User: The target is an HTH lysR-type domain-containing protein from the Citrobacter freundii complex. The site spans helices and neighboring loops, and the binder is an antibody Fv.

Target: MKDINFDFKQLQAFLAVIDTGSFTAAARKLNVTQSSISQQVANLEVGLNTALVNRSQRPIQMTIAGQALYPLGKKLLITVFTCKNISMQ

Starting Fv: VH: EVQLQQSGAELARPGASVKLSCKASGYTFTKHFMQWVKQRPGQGLEWIGAIILVFGFIRYIQNFKGKATLTADKSSSTAYMQLSSLASEDSAVYYCARLYQSLKHSIMDYWGQGTSVTVSS VL: DIVMTQSPASLSMAIGEKVTIRCITSTDVGTYLNWYQQKPGEPPKLLISEAKKLQPGVPSRFSSSGYGTDFVFTIENMLSEDVADYYCLQLLVLPATFGGGTKLEIK

Here is the predicted structure of the unmutated complex.
Amino acid sequence: MKDINFDFKQLQAFLAVIDTGSFTAAARKLNVTQSSISQQVANLEVGLNTALVNRSQRPIQMTIAGQALYPLGKKLLITVFTCKNISMQ
Amino acid sequence: EVQLQQSGAELARPGASVKLSCKASGYTFTKHFMQWVKQRPGQGLEWIGAIILVFGFIRYIQNFKGKATLTADKSSSTAYMQLSSLASEDSAVYYCARLYQSLKHSIMDYWGQGTSVTVSS
Amino acid sequence: DIVMTQSPASLSMAIGEKVTIRCITSTDVGTYLNWYQQKPGEPPKLLISEAKKLQPGVPSRFSSSGYGTDFVFTIENMLSEDVADYYCLQLLVLPATFGGGTKLEIK
């Protein structure tokens, strides 16, 4: 039995960090605090039981799992936003 | 106990294909990544690629794109590598190894015994 | 891809001497550097992970240090059983990359 141990806000935070290259810029893009973005990415990593970003690196780099998740996460968010636009009709 | 059992030695002619197997036991196969390494006689270790079944992610090093094809069967906990268009430089020992990544590190902690592939005319 | 430069390529040492092997990475790999030992006819064996963490059962005469791009592997008081090939490996990103190896022999 597989449980989903993360949510879309966590995934969105991860994608924003990678797309912008920093936690600060991701926080600005999503209109939240930097500490909130940092916590959301950390919670995603706990939920998946694997590291997704290497925080000791400058600039921020993805781990092996992060590289695998990124394209899948992008597809998932696009699908969710598409469904939301349909339901608003 | 974690074990990776590889298929037996292969003897092939130039231009042929072979499919190597790596059967995993002692752990949940889909929770870890499987990768493959080549070693020619008397030479160093050369990374080929990895498969991450839960994400549908496969990564090859450039030199093995088109040469190696990685697949897996979740029901038998078996990873496969097919080598195509075999040439003399493909004669080597091929290892499978478990790639483990956690919150703090990544390692290749368990290795198969290796499969010898010999390409001769 | 991250290029790994391992030196020396071969090393001949007497029993009891100190062995030193260096690994330089083309890009900062933090602590995602591992060391492997390989004896003839055997698969590689993980000795050290996270740049410095000895694996269970590995003798304390083995050690490693470094961070980022410059790493050093050491065997204090070489024994005959330490004759093997040694490899560094970065596993921060795929493709994973090995150093060229060091063949360690008895003088």

How do they meet?

Expert: Every structure and outcome here is computed rather than measured. Numbering is sequential along each chain; antibody residues are marked VH or VL, and the rest belong to the target.

VH F33, VH L99, VL L91 and VL L94 surround the target's helical I64. VH F55 and VH F57 cover A68, VH L103 lies against E45 and T50, and VL L92 meets N54. VH Q101 hydrogen-bonds to T50, T63 and the backbones of A51 and I64.

User: What happens with VH F33->Y, VH F57->L, VL G30->L and VL Y32->H?

Expert: This variant is computed to be unfavorable. It has no reliable pose, so its contacts are unknown. A hydroxyl beside nonpolar I64, or losing a ring over A68, could be responsible.

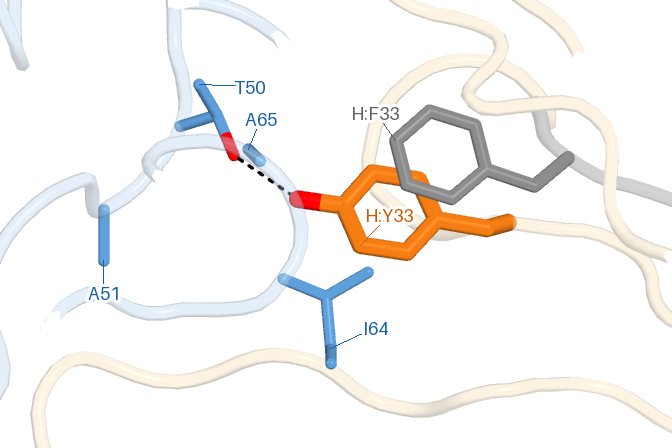
VH F33->Y near T50, A51, I64 and A65, with the old side chain gray, the new one orange and target residues blue. These views use one predicted model apiece and draw its polar contacts as dashes; the text counts only contacts that most of the models share.

User: What about VH S102->G, VH S106->A and VL V93->F?

Expert: They are predicted to be tolerated, without gain, so the start remains the current lead. VH G102 forms a backbone hydrogen bond with A51, which serine only grazes, while VH position 106 still lacks steady contact. VL F93 trades light contact around I64 for packing against Q57 and Q61.

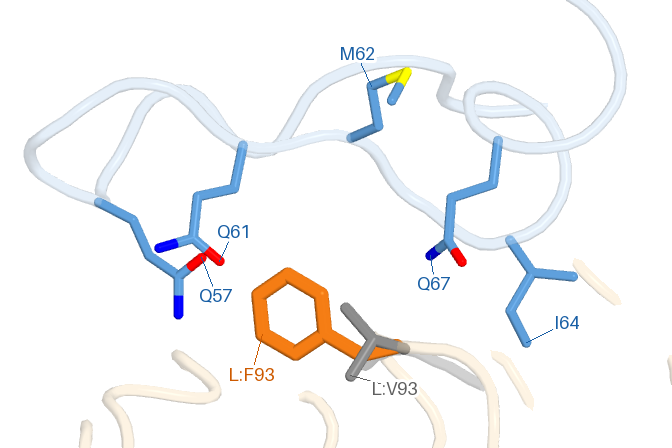
VL V93->F with target Q57, Q61, M62, I64 and Q67.

User: And VH Q101->A, VL L91->G and VL V93->N?

Expert: These swaps are expected to reduce affinity. No dependable pose emerges. Alanine cannot make glutamine's side-chain hydrogen bonds, and glycine removes a leucine from around I64, so either loss may matter.

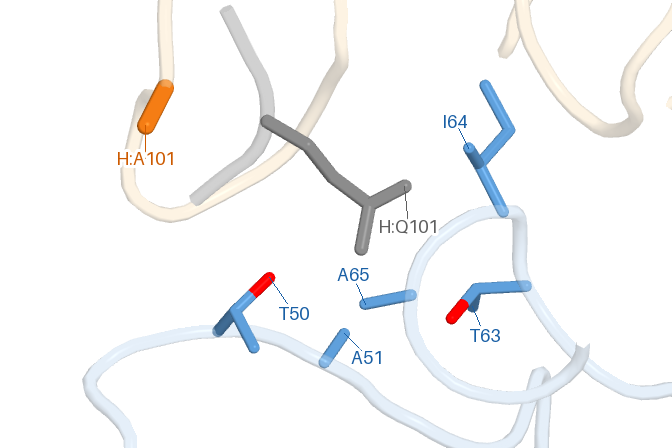
VH Q101->A laid onto the earlier pose, near target T50, A51, T63 and I64.

User: How do VH F33->V, VH F55->Y, VL Y32->Q and VL L92->V fare?

Expert: The combination is predicted to be damaging, and its placement is uncertain. The smaller valines may leave gaps at I64 and N54, while tyrosine brings a polar group toward A68 and L72.

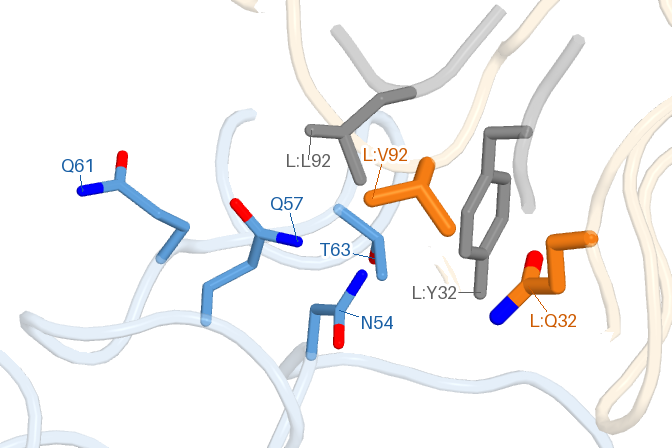
VL L92->V and VL Y32->Q with target N54, Q57, Q61 and T63.

User: What of VH F57->T, VH Q101->W, VH L103->K and VL Y32->F?

Expert: Affinity is expected to fall. Without a trustworthy pose the cause is a guess, but tryptophan may crowd glutamine's polar niche by T50 and T63, and threonine offers A68 less surface.

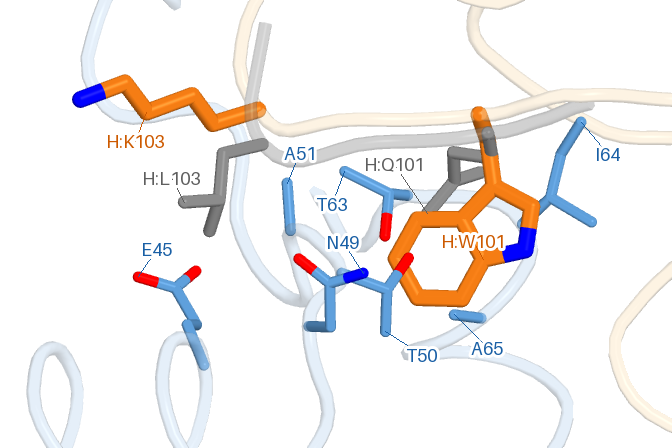
VH Q101->W and VH L103->K laid onto the earlier pose, near target E45, T50 and T63.

User: Suppose the swaps are VH L99->G, VL D28->N, VL V29->M and VL G30->I.

Expert: That set is computed to be unfavorable, leaving the pose unresolved. The original CDR-L1 residues at most brush Q57, so removing the CDR-H3 leucine from I64 is a plausible cause, though not an isolated one.

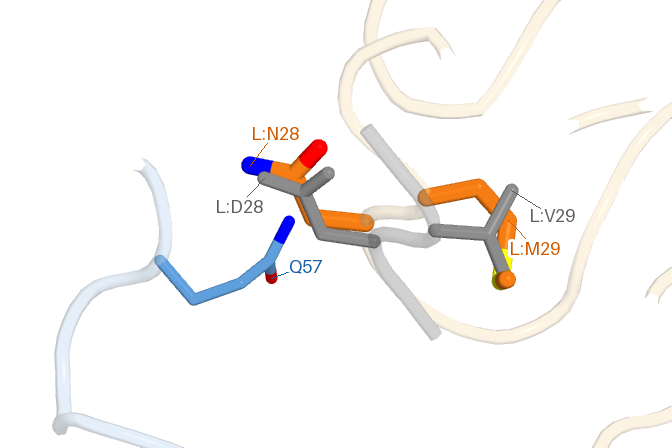
VL D28->N and VL V29->M laid onto the earlier pose, beside target Q57.

User: What do VH F33->M, VH F57->Y, VH L99->E and VL D28->E do?

Expert: Together they are predicted to be damaging. The Fv cannot be placed reliably. Glutamate at VH position 99 would put a charge against I64, and burying an unpaired charge is usually costly.

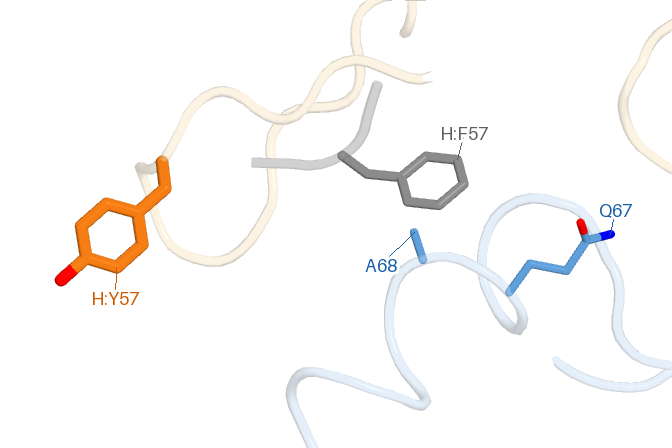
VH F57->Y laid onto the earlier pose, beside target Q67 and A68.

User: And VH F57->Y with VL V93->S?

Expert: This pair is predicted to be tolerated, but no better, and is not kept. The CDR-H2 tyrosine retains A68 and reaches Q67, while serine, like valine, skims M62, I64 and Q67. VL L94 gains a backbone hydrogen bond to Q67 as VH Q101 loses its bond to A51, perhaps an even trade.

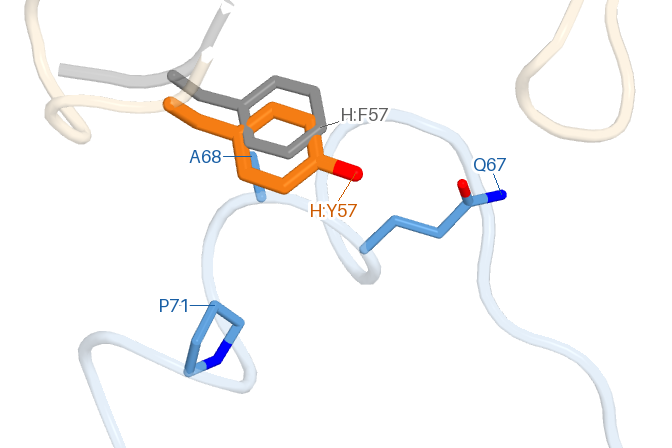
VH F57->Y with target Q67, A68 and P71.

User: How about VH Q101->E, VH K104->L, VH M108->I and VL V93->N?

Expert: The variant is expected to reduce affinity and yields no convincing pose. VH K104 and VH M108 have no steady target contact to lose. Glutamate lacks glutamine's hydrogen-bond donor, which may matter, although VL V93->N also appears in an earlier unfavorable variant.

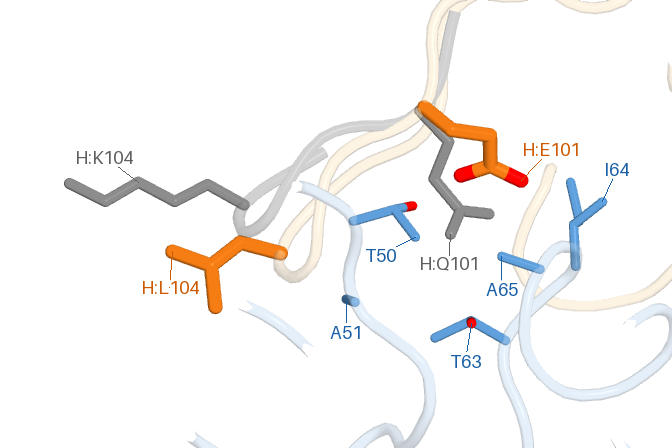
VH Q101->E and VH K104->L laid onto the earlier pose, near target T50, A51 and T63.

User: What comes of VH G56->D with VH F57->Y?

Expert: The effect is computed to be neutral, so the start is still the current lead. Neither residue at VH position 56 steadily touches the target. Tyrosine extends the A68 contact to P71, and the VL L94 backbone again bonds to Q67, without evident benefit.

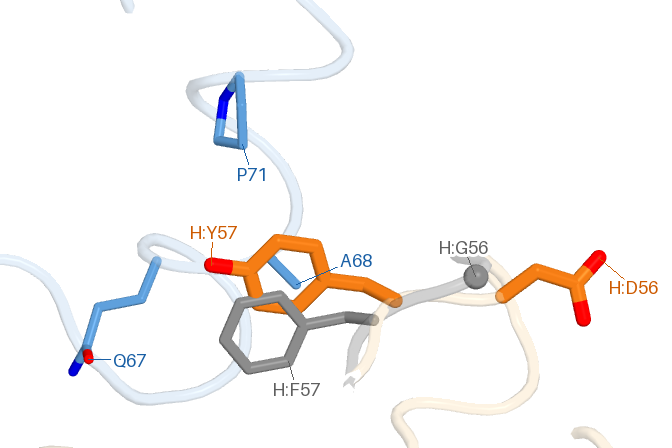
VH F57->Y and VH G56->D with target Q67, A68 and P71.

User: What about VH F55->W, VH F57->Y and VL L94->Y?

Expert: This variant is expected to enhance affinity and becomes the current lead. VH W55 keeps A68 and L72 and adds A65 and L69. VH Y57 reaches Q67, and VL Y94 stays against I64 while its backbone bonds to Q67. VH F33 also gains A68, though VH Q101 loses its A51 bond.

Larger rings plausibly suit a helix whose small alanines leave room. Since VH F57->Y brings no gain in earlier pairings, the other swaps are likelier contributors.

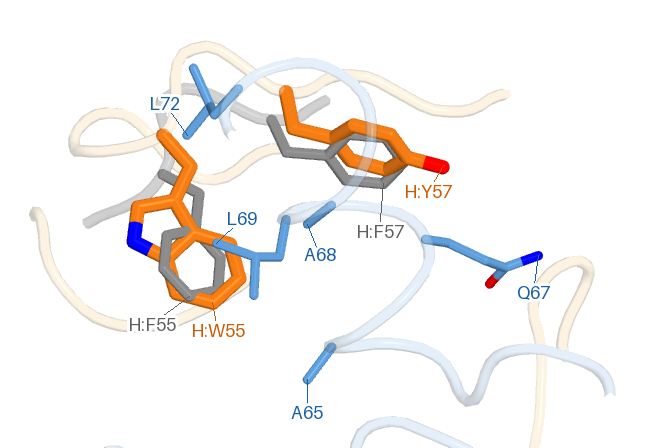
VH F55->W and VH F57->Y with target A65, Q67, A68, L69 and L72.

User: From there, what do VL D28->E and VL V93->S do?

Expert: They are predicted to be advantageous, and both carry forward. Their own contacts stay faint, VL E28 near N54, S56 and Q57, and VL S93 near M62, I64 and Q67. Elsewhere, VL T27 gains a hydrogen bond to Q57 and VH W55 loses L72, so the benefit may be indirect.

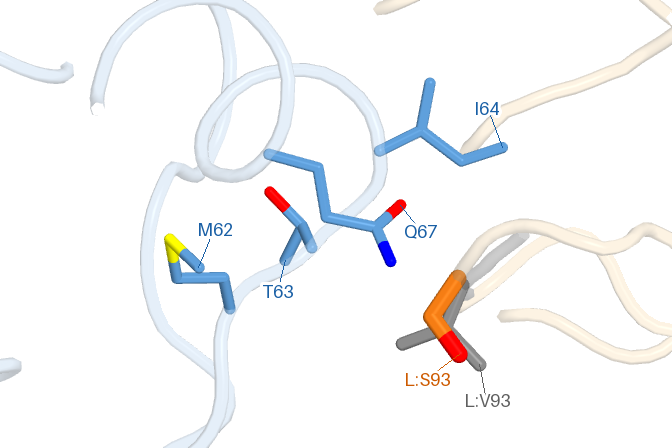
VL V93->S with target M62, T63, I64 and Q67.

User: And VH G56->D, VH H105->T, VL T27->Q and VL L92->I?

Expert: The set is computed to be favorable and becomes the current lead. VL I92 preserves leucine's packing against N54 and its backbone bond with I64. VL Q27 gives up the Q57 hydrogen bond, and neither VH position makes steady contact before or after. These contacts do not explain the gain.

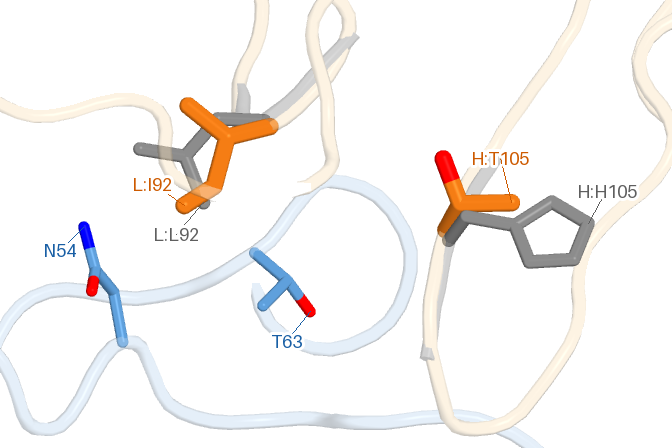
VL L92->I and VH H105->T with target N54 and T63.

User: What happens with VH F33->Y and VL I92->P?

Expert: They are predicted to be severely damaging, with no credible pose. Proline lacks an amide hydrogen and constrains the backbone, so it may disrupt CDR-L3's bond with I64. The tyrosine hydroxyl near I64 and A68 could also contribute.

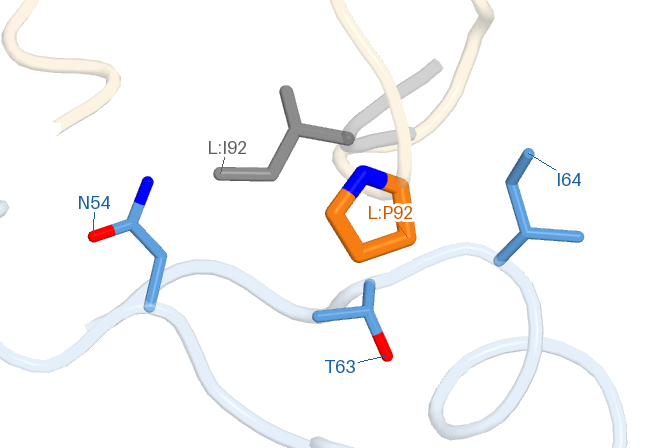
VL I92->P with target N54, T63 and I64.

User: How do VH L103->H and VL E28->P fare?

Expert: This pair is expected to reduce affinity sharply. Where leucine rests against E45, N49 and T50, histidine hydrogen-bonds to E45, touches A51 and makes a backbone bond to N54. VL P28 has no steady contact. The pose shifts, adding contacts at A65 and L48 but separating VH Y57 from Q67, VL L91 from I64 and VL I92 from N54. The new bonds apparently cannot repay that lost packing.

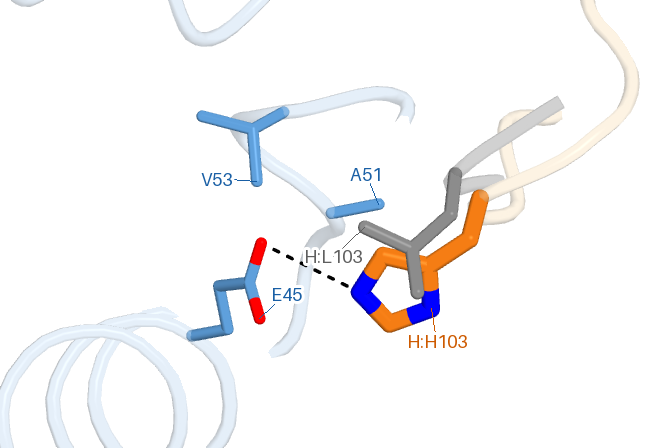
VH L103->H with the old binder laid onto the new pose, near target E45, A51 and V53.

User: Which design is best overall?

Expert: It combines VH F55->W, VH G56->D, VH F57->Y and VH H105->T with VL T27->Q, VL D28->E, VL L92->I, VL V93->S and VL L94->Y. It is computed to be far more favorable than the start, with moderate confidence in its interface.

Final Fv: VH: EVQLQQSGAELARPGASVKLSCKASGYTFTKHFMQWVKQRPGQGLEWIGAIILVWDYIRYIQNFKGKATLTADKSSSTAYMQLSSLASEDSAVYYCARLYQSLKTSIMDYWGQGTSVTVSS VL: DIVMTQSPASLSMAIGEKVTIRCITSQEVGTYLNWYQQKPGEPPKLLISEAKKLQPGVPSRFSSSGYGTDFVFTIENMLSEDVADYYCLQLISYPATFGGGTKLEIK

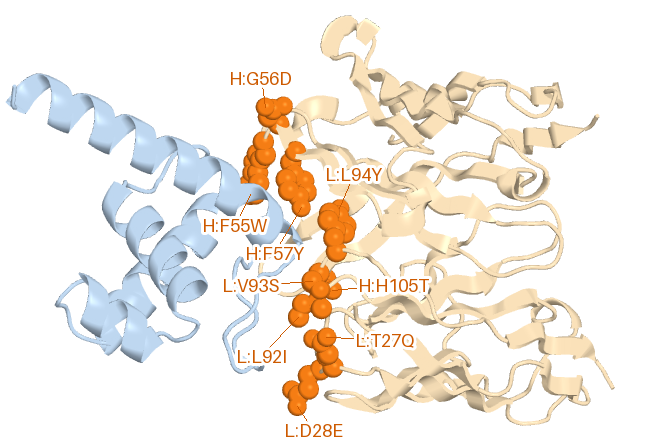
The final complex, with the target pale blue, the binder pale orange and side chains that differ from the start as orange spheres.

User: What does this target want from a binder?

Expert: The predictions favor a hydrophobic enclosure for I64, built from VH F33, VH L99, VL L91 and VL Y94, and broad aromatics at VH positions 55 and 57 along the helix around A68. They also favor aliphatic side chains at VH position 103, against E45, N49 and T50, and at VL position 92, against N54, with CDR-L3 backbone bonds to I64 and Q67.

Because swaps come in groups, the cautions are inferences. Variants replacing VH Q101 all fare worse, although its starting hydrogen bonds are not steady features of the final interface. The predictions favor keeping it, and avoiding smaller or charged residues in the I64 enclosure, tyrosine at VH position 33, proline at VL position 92, and new polar contacts that cost established packing.